Antibody Fv design against the Staphylococcus aureus DUF1108 family protein

Target (residues written without a prefix): MLIETIATGSSGFNVDGFDFQLRVKKRAYSVEIVVLDHEGNSIDGLLVSDENDLYTALDILKQSIYEWIENNTDEQDRLINLVMKW

Starting Fv (heavy chain H: and light chain L:, each numbered sequentially): VH: EVQLVESGAEVKKPGSSVKVSCKASGGSLGDFGITWVRQAPGQGLEWVGGFIFIDGTANYAQKFQGRVTITADESTSTAYMELTSLTSEDTAVYYCARTERDGMIYFDPWGQGTLVTVSS VL: DIQLTQSPSSLSASVGDRVTITCQASQDISTGLNWYQQKPGKAPNLLIYDASIRQTGVPSRFRGSGSGTDFTFTISSLQPEDIATYYCQQFNSEPPTFGQGTRLEIK

All structures and all gains, losses and ties in binding described here were computed, not measured.

1. The first candidate combined H:D31P and L:T56V, and computed binding went down. L:T56 had hydrogen-bonded to the backbone of target L47 and rested against D53 and A57, while H:D31 only grazed the target. No reliable pose emerged. Valine lacks threonine's hydroxyl and proline restricts a loop, so either could have hurt. The starting design remained the reference.

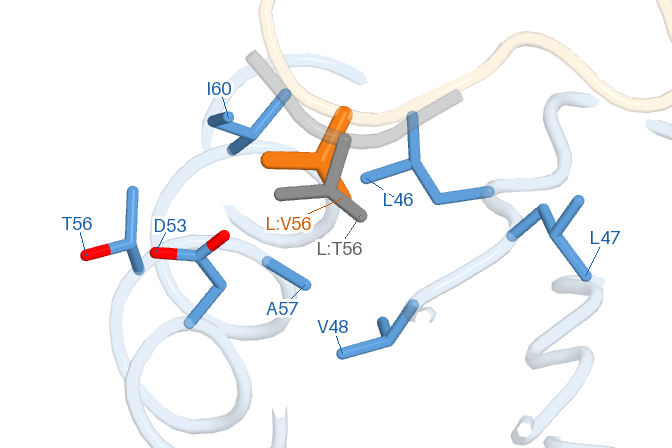
L:T56V near target L47, D53 and A57, with the old side chain gray, the new one orange and target residues blue. Throughout, dashed lines are the polar contacts of just the one model drawn; the text follows the consensus of the predictions, so the two can differ.

2. With H:F32W and H:Y106F, computed binding went up, making this the reference. H:W32 still lay against target Y29. H:F106 gave up tyrosine's hydrogen bonds to Y29 and S30 but packed against both, as well as L47. Nearby, H:E100 gained a hydrogen bond to the A28 backbone and H:I105 met R27, suggesting a better-seated CDR-H3.

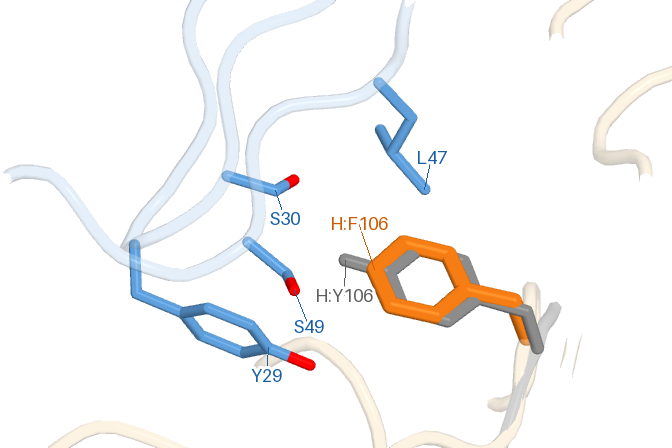
H:Y106F beside target Y29, S30 and L47.

3. H:I54Y and H:F106V left computed binding about level, and neither was kept. Neither residue at H:54 made steady contact. The smaller H:V106 merely brushed target Y29, and two hydrogen bonds elsewhere disappeared, while L:Y49 gained one to R27. The contacts did not readily explain why so much lost packing was tolerated.

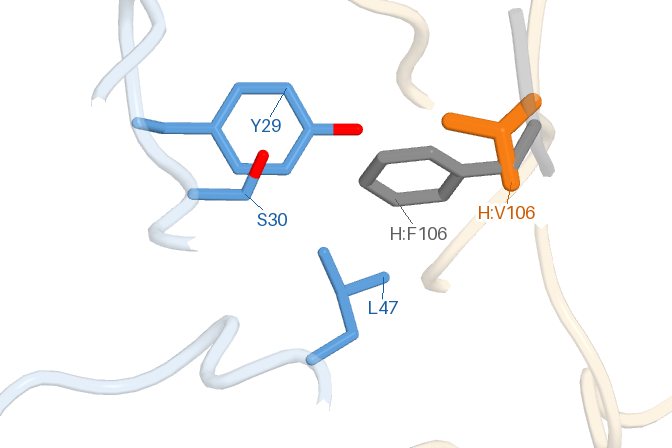
H:F106V with target Y29, S30 and L47.

4. Pairing H:E100Y with L:Y49R sent computed binding far down, leaving no dependable pose. H:E100 had hydrogen-bonded along the backbone of target A28, Y29 and S30, a role suited to a carboxylate and probably not to a bulky ring. L:Y49 had covered E32 and L47, so placing a charge there may also have hurt.

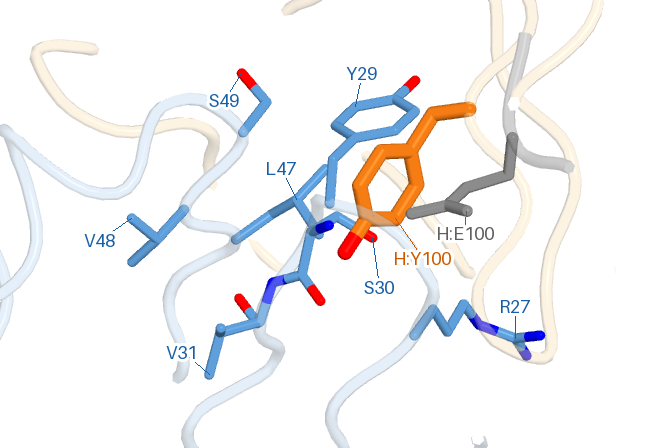
H:E100Y laid onto the reference pose, near target R27, Y29 and S30.

5. The candidate carrying H:D108E and L:Q55L raised computed binding and became the reference. The longer H:E108 preserved the hydrogen bond to target S49. L:L55 traded glutamine's bond to that serine for packing against L47. A nonpolar neighbour plausibly suited this strand leucine, although the two mutations were not tested separately.

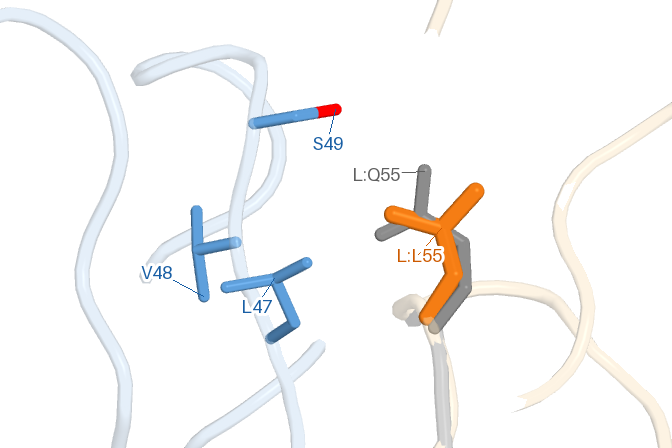
L:Q55L alongside target L47, V48 and S49.

6. After H:D102F and L:R54L, computed binding fell steeply. H:D102 had formed a salt bridge with target R27, and L:R54 another with D44 while lying against L46. Neither hydrophobic replacement could pair with a charge, a likely cost, but the complex was too uncertain to show new contacts.

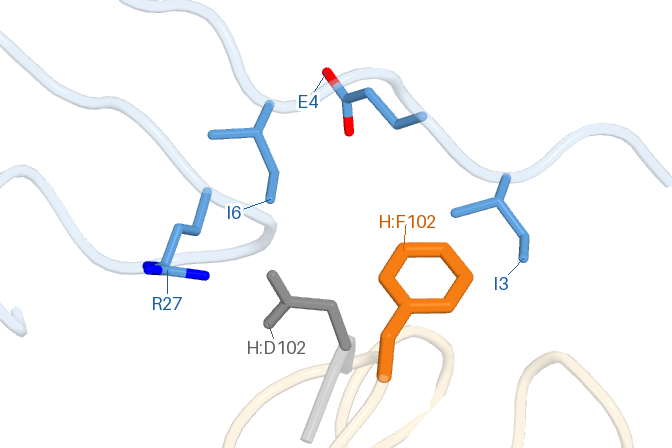
H:D102F superimposed on the reference pose, with target I3, E4, I6 and R27.

7. H:R101K together with L:I53K made little difference to computed binding. H:K101 kept contact with target A28 and also reached E4. L:K53 formed a salt bridge with E32 but lost isoleucine's packing on L47, so gain and loss may have cancelled. The reference stood.

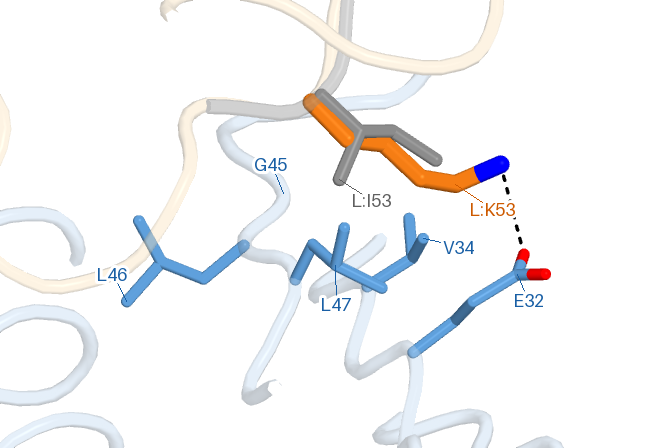
L:I53K among target E32, V34, G45, L46 and L47.

8. H:R98S and H:R101Y brought computed binding down sharply. H:R98 had leaned on target Y29 and hydrogen-bonded to the S49 backbone, whereas serine made no lasting contact. H:Y101 moved from A28 to Y29, the pose shifted, and H:E100 lost its bonds to the A28 and Y29 backbone. New light-chain contacts with target S42, I43 and D44 apparently could not compensate.

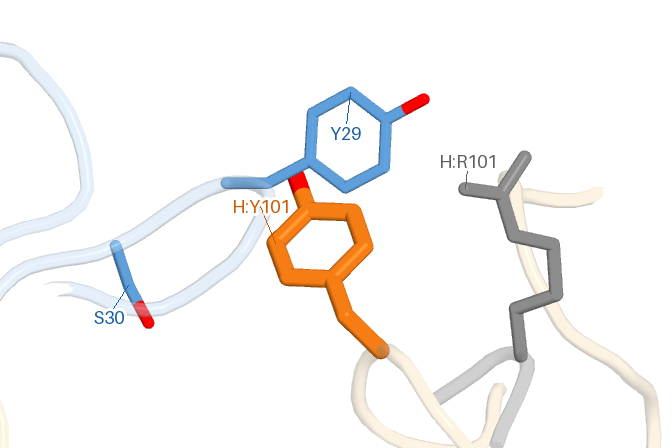
H:R101Y near target Y29 and S30, with the old binder laid onto the new pose.

9. Next came H:D102R with L:L55V, and computed binding dropped a long way. The charge reversal switched the salt bridge at H:102 from target R27 to E4, while the shorter L:V55 scarcely reached L47. H:E100 again lost its bonds to the A28 and Y29 backbone, suggesting a looser hold on both loop and strand.

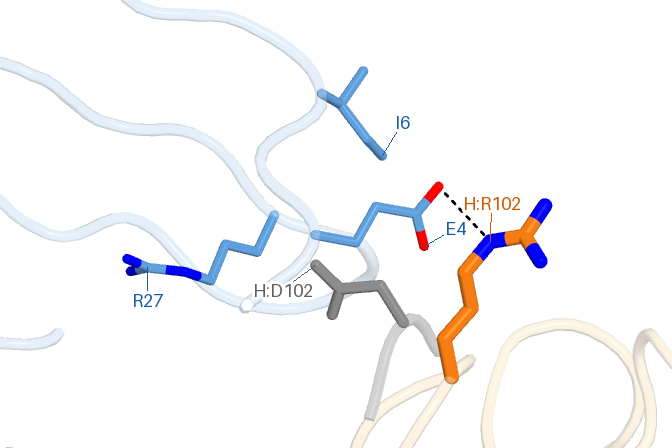
H:D102R with target E4, I6 and R27.

10. Combining H:W32F and L:Y49F moved computed binding up, and both were carried into the reference. The restored H:F32 still contacted target Y29, so tryptophan seemed unnecessary. L:F49 lost tyrosine's contacts with E32, including a hydrogen bond, and packed against R27 and L47. H:R98 gained a hydrogen bond to Y29, while H:D102 lost its salt bridge to R27.

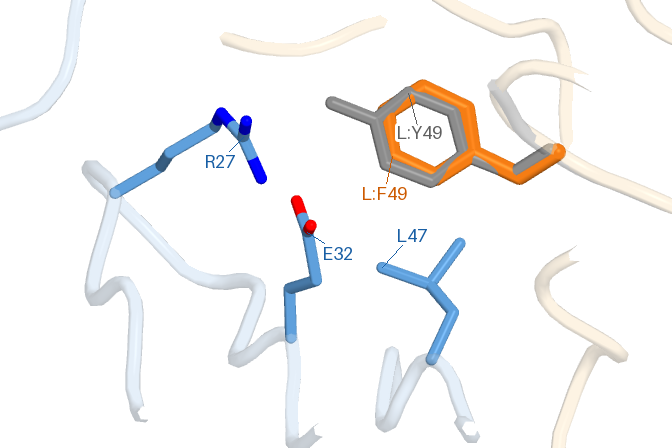
L:Y49F beside target R27, E32 and L47.

11. Under H:D102N and L:F49I, computed binding went far down. H:D102 had only skimmed target L2 and E4, and asparagine made no steady contact. L:I49 retained L47 but not R27, perhaps lacking the ring's reach. H:R98 and H:E100 also lost hydrogen bonds to the target backbone at S49 and A28, respectively.

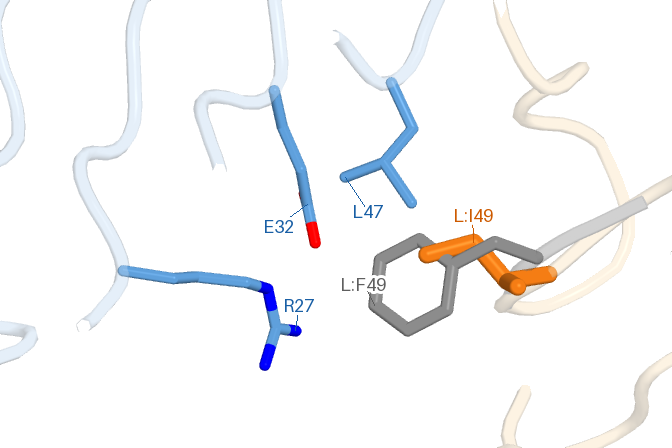
L:F49I beside target R27, E32 and L47.

12. H:F106Y plus L:R54G lowered computed binding greatly. Tyrosine recovered its hydrogen bonds to target Y29 and S30, but H:E100 lost those to the A28 and Y29 backbone. L:G54 kept only the backbone bond to L47, giving up the D44 salt bridge, the G45 bond and the L46 packing. Both mutations may have contributed.

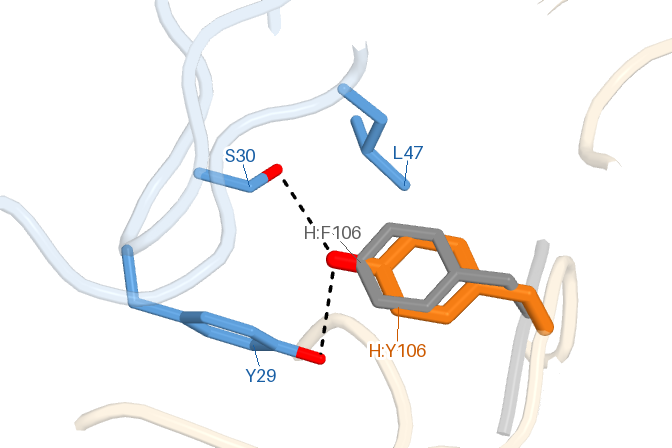
H:F106Y near target Y29, S30 and L47.

13. For H:D102W with H:E108Y, the result was a large fall in computed binding. Tryptophan spread over target E4, I6 and A28, while H:Y108 touched S49 without the former hydrogen bond. H:E100 lost its packing on A28, as did H:F106 on Y29. The added bulk may have displaced more useful contacts.

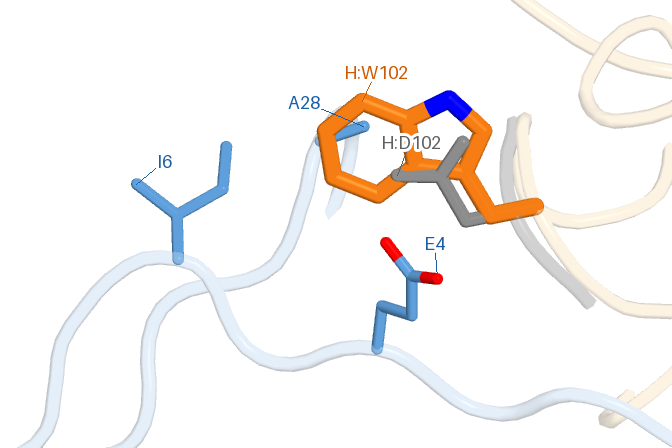
H:D102W among target E4, I6 and A28.

14. With H:G103Q and H:I105L, computed binding held roughly steady, and the reference stayed. Glycine had hardly touched target L2, and glutamine found no stable partner. H:L105 kept R27 but lost I3, and L:F49 slipped off R27, suggesting that those lost contacts were dispensable.

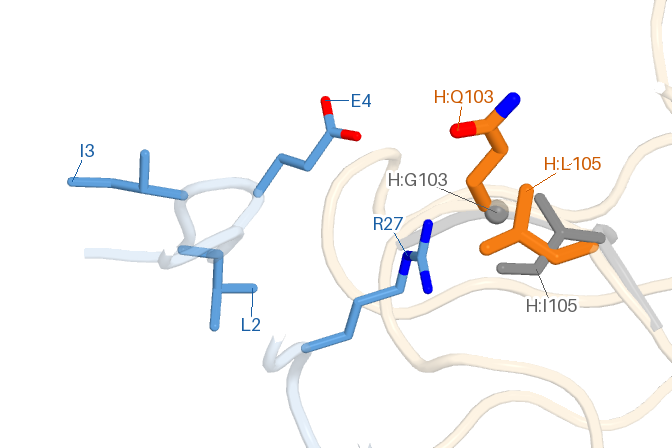
H:I105L and H:G103Q with target L2, I3, E4 and R27.

15. H:D31I and H:G103D produced no clear change in computed binding and were not retained. H:I31, like aspartate, only grazed target A28 and Y29, and H:D103 made no lasting contact. Both positions seemed too peripheral for these changes in charge to matter.

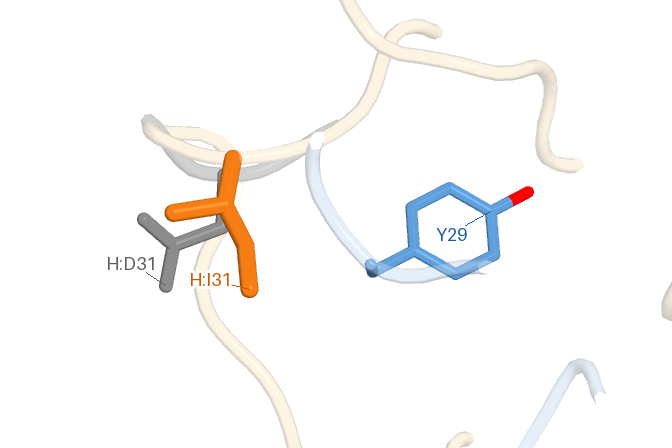
H:D31I near target Y29.

16. When H:F32H was paired with L:R54F, computed binding went down steeply, and no trustworthy pose remained. Histidine offered target Y29 a smaller, more polar ring, and phenylalanine could not replace arginine's salt bridge to D44. Either loss could have been responsible.

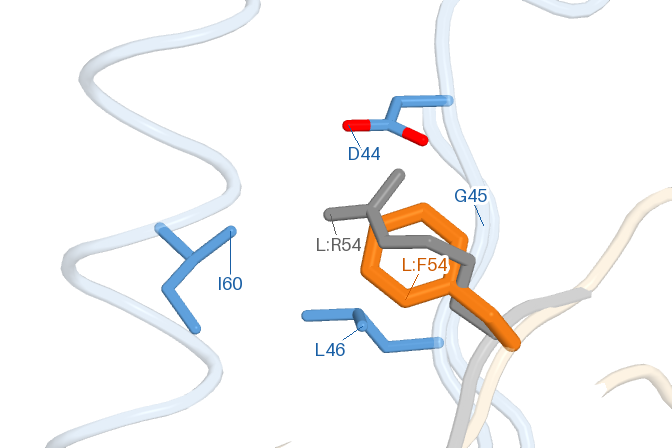
L:R54F with target D44, G45, L46 and I60.

Candidate 10 was the best overall, with computed binding far above the start and a confidently predicted interface. Its net mutations were H:Y106F, H:D108E, L:Y49F and L:Q55L.

Final Fv: VH: EVQLVESGAEVKKPGSSVKVSCKASGGSLGDFGITWVRQAPGQGLEWVGGFIFIDGTANYAQKFQGRVTITADESTSTAYMELTSLTSEDTAVYYCARTERDGMIFFEPWGQGTLVTVSS VL: DIQLTQSPSSLSASVGDRVTITCQASQDISTGLNWYQQKPGKAPNLLIFDASIRLTGVPSRFRGSGSGTDFTFTISSLQPEDIATYYCQQFNSEPPTFGQGTRLEIK

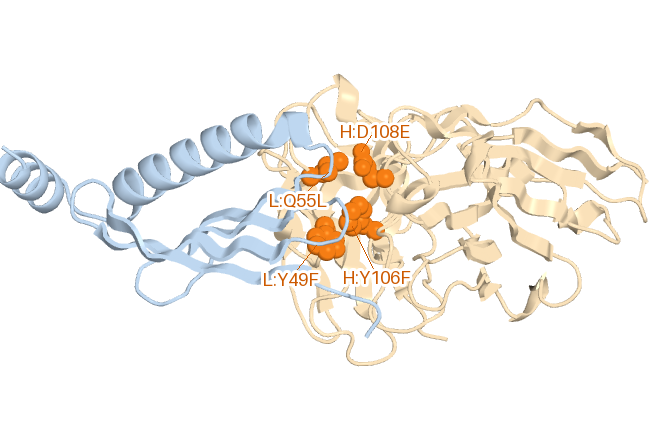
The whole final complex, with the target pale blue, the binder pale orange and side chains that differ from the start as orange spheres.

The predictions favored a binder that held both the target's R27–S30 loop and its D44–S49 stretch. At the loop, they favored a carboxylate at H:100 for backbone hydrogen bonds, with arginine at H:98 and phenylalanines at H:32 and H:106 around Y29, although a candidate with H:V106 tied. Along the stretch, they favored arginine at L:54 facing D44, threonine at L:56, nonpolar L:F49 and L:L55 against L47, and glutamate at H:108 bonding to S49.

Because mutations came in pairs, these individual preferences remained inferences. Every candidate replacing L:R54 or H:D102 had far lower computed binding, though the faint final contacts of H:D102 did not explain its apparent importance. Changes at H:103 gained nothing. The predictions argued most against removing the charge opposite D44 and against adding contacts at the expense of H:E100's hold on A28.